Target, the putative bacterial ferrichrome ABC transporter ATP-binding protein FhuC: MGVIDIRDLSYYIGEAKICKNISISFNENKFTGIIGPNGSGKSTLLKQIYRVLEPNIGTIYLKNINIDNINPKEFAKMIAVLPQENNSDFDYTVADVILMGRFPYHNIFNTNSLYEEDYKLLKECISLVGLTGSEKRIFRTLSGGEKQRVLLARALITKSNILILDEVTNHLDIGYQYKILEILRGLGLTIIAAIHDLNLAMKFCDEVVLINKGEILVAGSPKEIITEKILKDIFKINAKIISDEEKTVVDYISSCY

Starting design, a 90-residue minibinder: MEERKELFEFLEEVKELFEEMLESGEIDEEEVEDEFDDAYYEAKRILPPSQEFENLILELFKALRKINDKKEIIRVAIVFLEKVMELLEQ

The site on FhuC combined a largely nonpolar helical surface (V97, L99, M100 and F103, edged by D96) with loops carrying F90, Y92 and the stretch from N107 to N112. Binder helix 3 lay across this surface, while helices 2 and 4 flanked target I108 and F109. Helix 2 also reached target P72 and K73. All structures and binding effects were computed, and none was measured experimentally.

In step 1, variant I57N+L58Y+L60Y+F61W had far lower predicted target affinity than the starting design. Binder L58 had nestled among target F90, Y92, D96, V97 and M100, whereas tyrosine met only Y92 and D96, hydrogen bonding to the latter. Tryptophan at 61 gained a hydrogen bond to target H106 but lost M100 and T111. Binder N57 also left target M100, while Y60 settled against F103. The new polar bonds apparently could not replace the lost nonpolar packing.

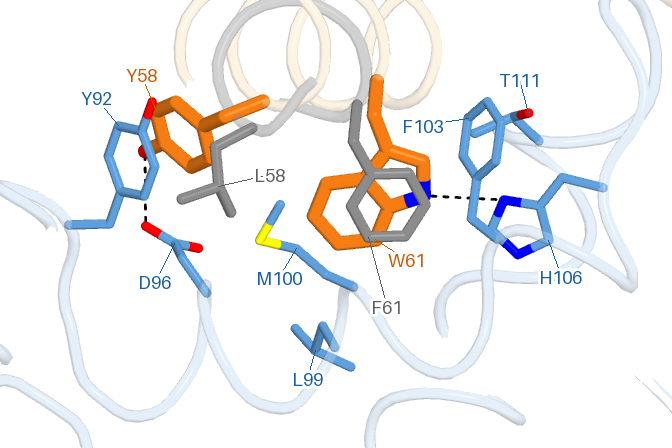
Binder swaps F61W and L58Y near target Y92, D96, M100, F103 and H106, with old side chains gray, new ones orange and target residues blue. Each close-up shows one of several predicted models, with close polar atoms joined by dashes; only those that persist from model to model count as bonds in the text.

In step 2, the E33D+E54A+N55Q+I73V variant showed poorer predicted binding. The shorter aspartate at 33 in helix 2 traded a hydrogen bond with target N107 for one with the I108 backbone. In helix 3, A54 kept target F90 but gave up the salt bridge to R154, and Q55 only grazed the neighboring loop. Binder V73 still met target I108 and F109, while binder N68 lost target N112. No single swap could be held responsible.

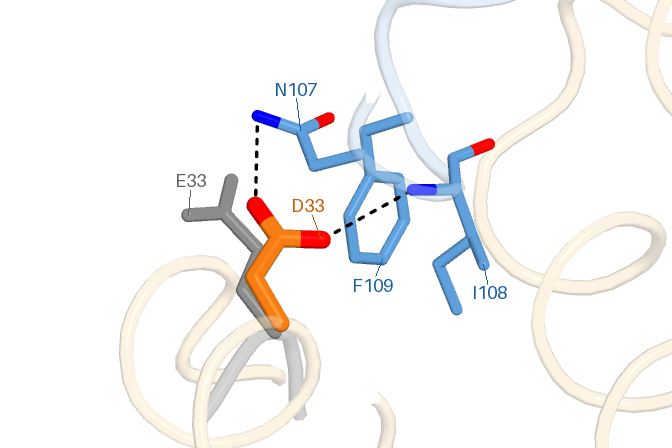
Binder swap E33D beside target N107, I108 and F109.

In step 3, the predicted affinity of L58A+F61A+N68F+I73V, set against the best design so far, came out behind. The two alanines stripped side-chain bulk from the middle of helix 3: A58 retained only target Y92 and M100, and A61 only F103. In the following loop, F68 touched target N112 without the former hydrogen bond, and V73 kept its partners. Leaving the nonpolar surface underfilled was a likely cause.

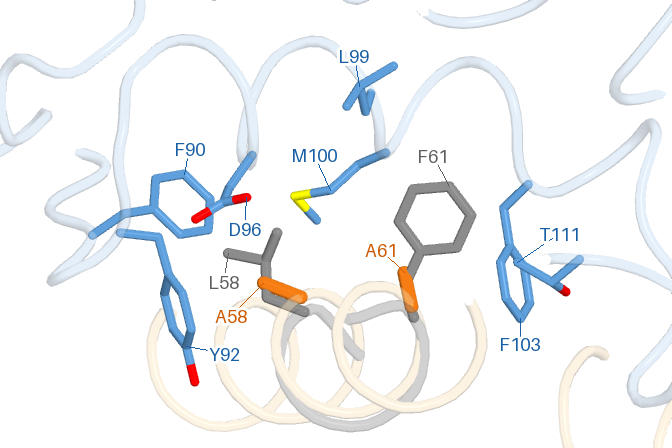
Binder swaps L58A and F61A facing target F90, Y92, L99, M100 and F103.

In step 4, variant N55K had lower predicted affinity than the best design so far. Asparagine had only brushed target F90 and Y92, and lysine reached far enough to lie against Y92. However, binder L58 lost target V97, binder F61 lost target M100, and the hydrogen bond from binder N68 to target N112 disappeared. The added contact at the edge seemed to come at the expense of the central fit.

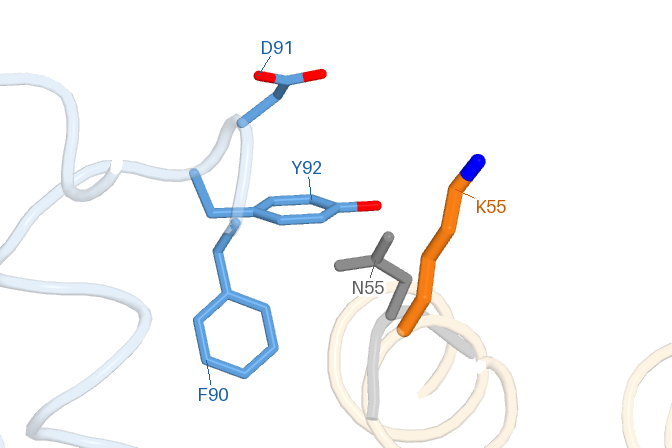
Binder swap N55K near target F90, D91 and Y92.

In step 5, the E33L+N55R+L58F+L60A variant showed weaker predicted binding. Leucine at 33 stayed against target N107 and F109 but could not hydrogen bond through its side chain. Binder R55 reached target F90, and A60 lost a faint contact with F103. Phenylalanine at 58, like tyrosine earlier, lost target F90 and V97, suggesting that a flat ring fitted this spot less well than branched leucine.

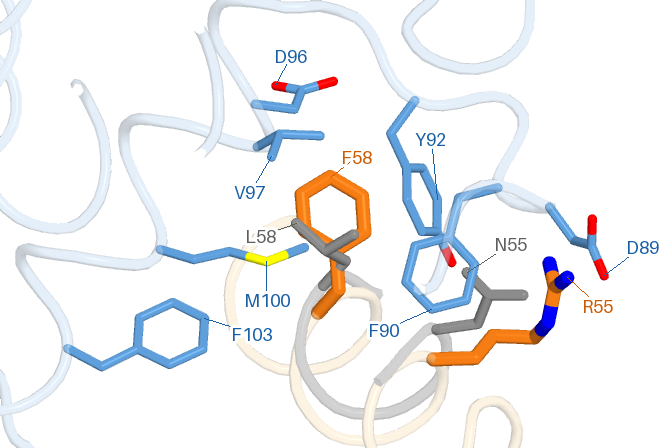
Binder swaps L58F and N55R near target F90, Y92, D96, V97 and M100.

In step 6, the computed affinity of F36I fell behind that of the best design so far. Both side chains rested on target I108 from helix 2, so the direct contact did not explain the result. Elsewhere a few contacts formed, but binder L58, F61 and I74 lost target V97, M100 and F109, respectively. The larger phenylalanine may have helped hold the binder's helices in position.

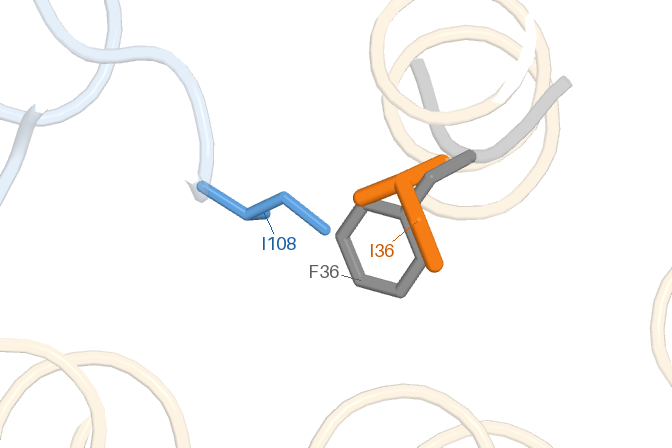
Binder swap F36I next to target I108.

In step 7, variant E29I+I57F+L58M+R65F had lower predicted affinity than the best design so far. Binder I29 kept target F109, M58 preserved all of leucine's partners, and F57 added F103 to its M100 contact. Phenylalanine at 65, late in helix 3, lay on target T111 and L114, without arginine's salt bridge to D96 or the backbone hydrogen bond to N112. A more hydrophobic face was thus not sufficient, although the responsible swap remained unclear.

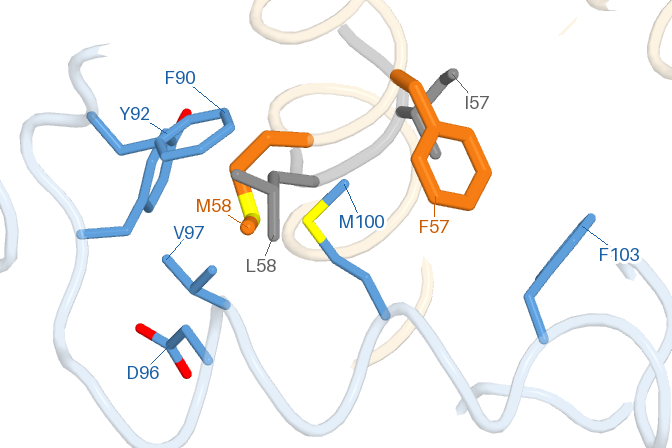
Binder swaps L58M and I57F facing target F90, Y92, V97, M100 and F103.

In step 8, the E33G+D37A+L64I+K66F variant showed much poorer predicted binding. Helix 2 lost the contacts of E33 with target N107 and F109, along with the salt bridge from D37 to target K73. Glycine may also have destabilized the helix. In helix 3, I64 kept target I108 but exchanged T111 for F103, and F66 hardly reached the target. Binder R65 also lost its bonds to target D96 and N112, so the damage was probably spread over both helices.

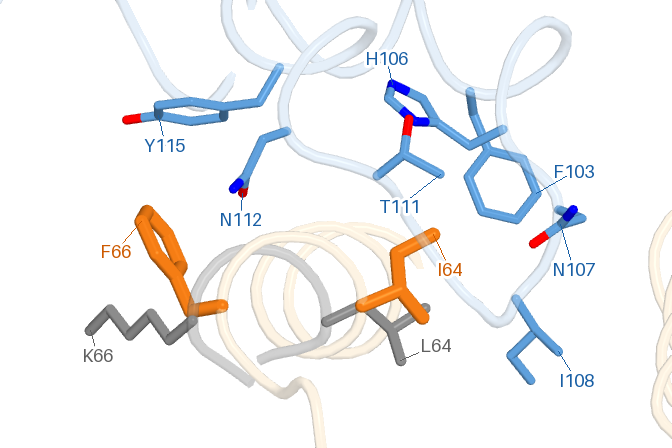
Binder swaps L64I and K66F near target F103, I108, T111, N112 and Y115.

In step 9, the predicted affinity of I57Q, set against the best design so far, came out ahead. Isoleucine had packed against target M100, which glutamine only skimmed. Binder L64 gained target F103, while the salt bridge from binder E54 to target R154 was lost. These contacts did not clearly explain the gain, though a polar, helix-friendly side chain may have suited the margin of the nonpolar surface. I57Q was carried forward.

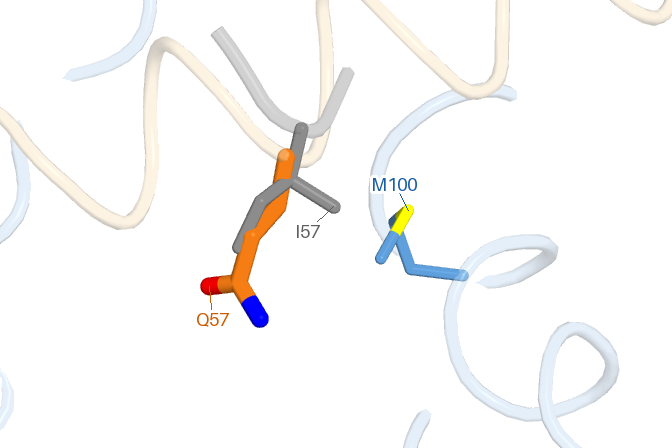
Binder swap I57Q beside target M100.

In step 10, variant I67V had a predicted affinity similar to that of the best design so far, which now contained Q57. Either residue, in the loop after helix 3, made only glancing contact with target N112. Removing one carbon there apparently mattered little, and the swap was not kept.

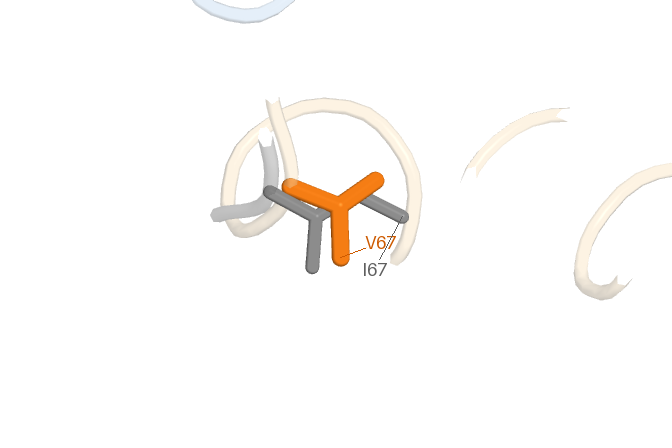
Binder swap I67V, with no target residue close enough to be drawn.

In step 11, the P48A+Q51P+E54A+K62V variant showed better predicted binding. Loop residue A48 came just within reach of target V52. Proline at 51, near the start of helix 3 where its rigid ring is usually tolerated, rested on target N87 in place of glutamine's hydrogen bond to the D89 backbone. Binder A54 kept target F90 while losing a hydrogen bond to S88, and V62 kept Y92 and D96 without lysine's salt bridge.

Binder N55 and Q57 now packed on target F90 and M100, respectively, and the backbone of binder L64 hydrogen bonded to that of target N112. Compact side chains may have let the helix seat more closely, but no swap was isolated, and E54A had also appeared in a losing combination. All four were carried forward with I57Q.

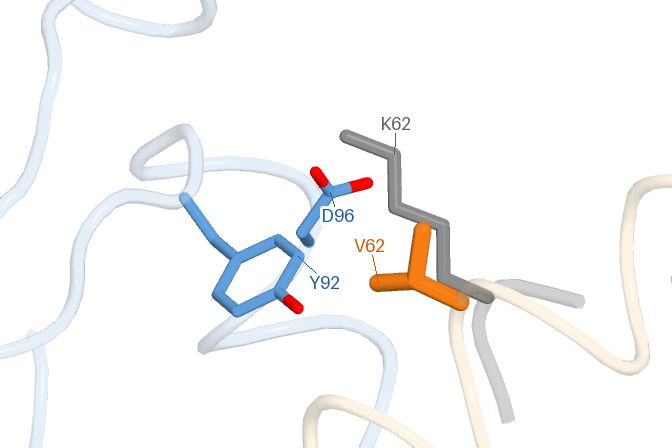
Binder swap K62V against target Y92 and D96.

In step 12, the computed affinity of F36S+A54V+V62I+L64F came out far behind that of the best design so far. Binder V54 and I62 kept the same partners, but the small, polar S36 almost let go of target I108. Phenylalanine at 64 retained only target I108, losing F103, T111 and the backbone bond to N112. Binder F61 and R65 also lost target T111, pointing to a poorer fit around this target loop.

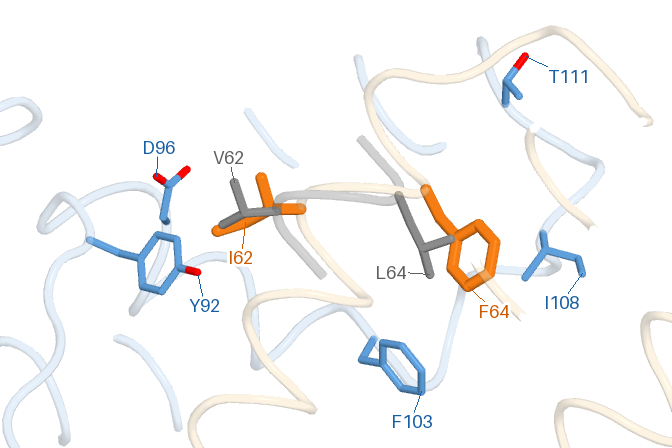
Binder swaps L64F and V62I near target Y92, D96, F103, I108 and T111.

In step 13, variant E33M+F36M+F61E+A77R had far lower predicted affinity than the best design so far. Binder F61 had covered target L99, M100, F103, T111 and L114, whereas glutamate touched only F103. Binder M33 kept its partners, and R77 in helix 4 reached target I108, but M36 and L64 both lost it. Placing a charge against the nonpolar surface was a plausible major cost, though it was not tested alone.

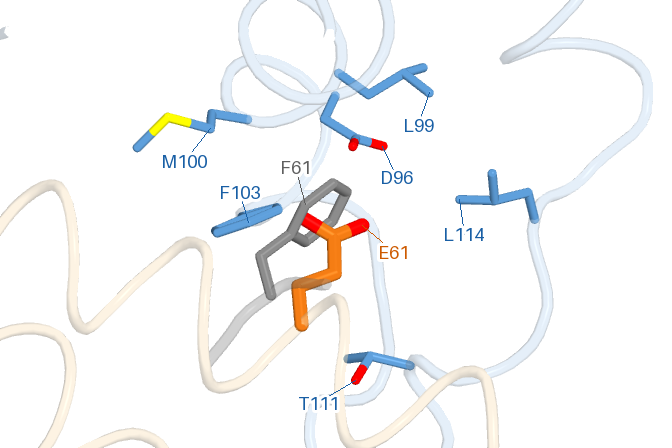
Binder swap F61E facing target L99, M100, F103, T111 and L114.

In step 14, the R65M variant showed essentially unchanged predicted binding. Methionine remained against target L114 but gave up T111 and the salt bridge to D96. That bridge therefore appeared dispensable in this design, which also cautioned against blaming its loss for steps 7 and 8. Arginine was retained.

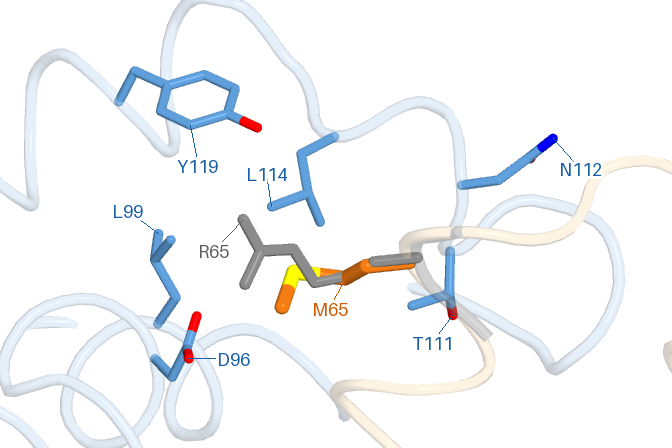
Binder swap R65M near target D96, T111 and L114.

In step 15, the predicted affinity of N68S, set against the best design so far, came out even. By now this binder loop position only brushed target N112, and serine did the same. A backbone hydrogen bond from binder I67 to target N112 was lost without evident cost. The swap was not adopted.

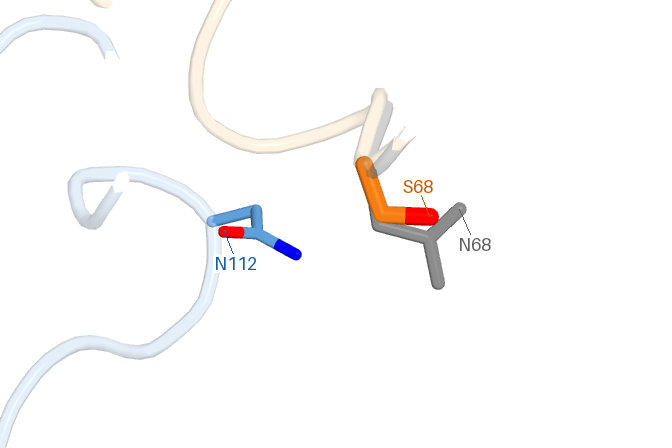
Binder swap N68S beside target N112.

In step 16, variant D37N had about the same predicted affinity as the best design so far. Neutral asparagine lost the salt bridge to target K73, but binder E33, one helical turn away, formed one instead and also hydrogen bonded to the target I108 backbone. This handover may have offset the loss. D37 stayed in place.

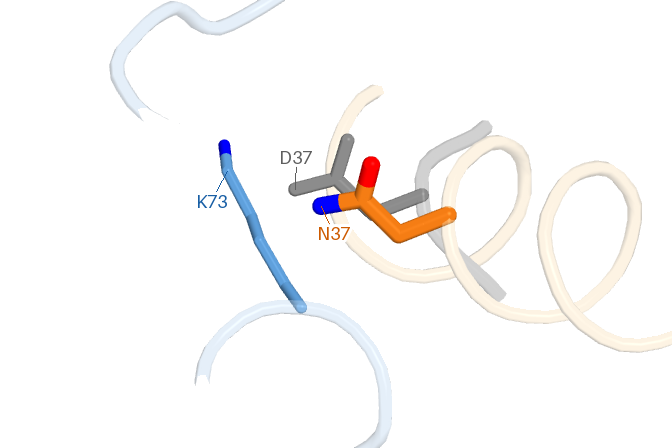
Binder swap D37N near target K73.

In step 17, the P49V+E59H+L64M+I74F variant showed little change in predicted binding. Binder V49 stayed clear of the target, H59 gained a hydrogen bond to Y92, and F74 rested on F109 as isoleucine had. Flexible M64 kept target F103 and I108 but lost T111 and the backbone bond to N112. Gains and losses may have balanced, and none of these swaps was kept.

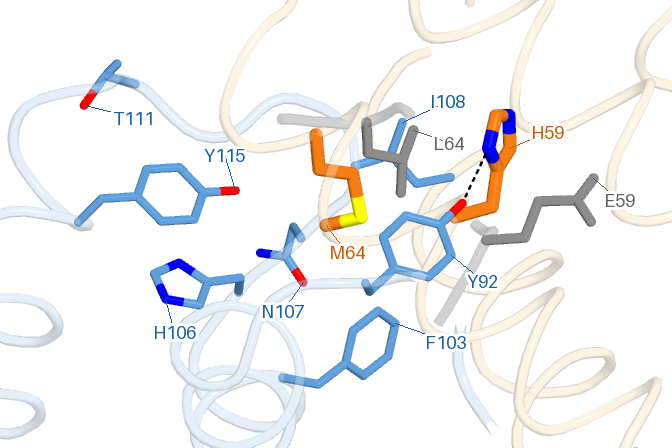
Binder swaps L64M and E59H near target Y92, F103, I108 and T111.

The best design overall came from step 11 and carried P48A+Q51P+E54A+I57Q+K62V. It was predicted to bind better than the start, with a confidently modelled interface.

Final design: MEERKELFEFLEEVKELFEEMLESGEIDEEEVEDEFDDAYYEAKRILAPSPEFANLQLELFVALRKINDKKEIIRVAIVFLEKVMELLEQ

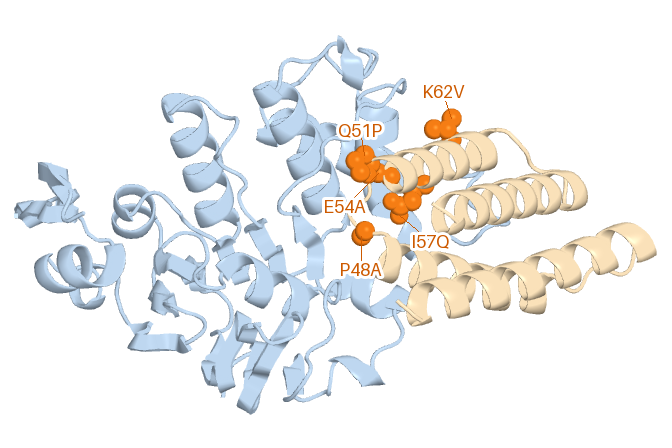
The final complex, with the target pale blue, the binder pale orange and the side chains that differ from the start shown as orange spheres.

Overall, the predictions favored a well-fitted hydrophobic center on binder helix 3: leucine at 58 against target F90, Y92, V97 and M100, and phenylalanine at 61 over L99, M100 and F103. Every variant that altered either position fared worse, though always alongside other swaps. Binder position 64 suited leucine, or possibly methionine, between target F103 and I108. Phenylalanine was preferred at binder 36, where even isoleucine alone lowered predicted affinity. With binder V32, I73 and I74, it enclosed target I108 and F109.

Around this center, the predictions favored glutamine at binder 57, asparagine over lysine at 55, and the combination of A48, P51, A54 and V62. Individual salt bridges to target D96, R154 and K73 appeared expendable, although for K73 another acidic residue took over, and the binder loop tolerated small changes at 67 and 68. The changes to avoid, judging mostly from combined swaps, were aromatic rings at binder 58 or 64, tryptophan or a charge at 61, smaller side chains at 36, 58 or 61, and stripping the acidic side chains from 33 and 37 together.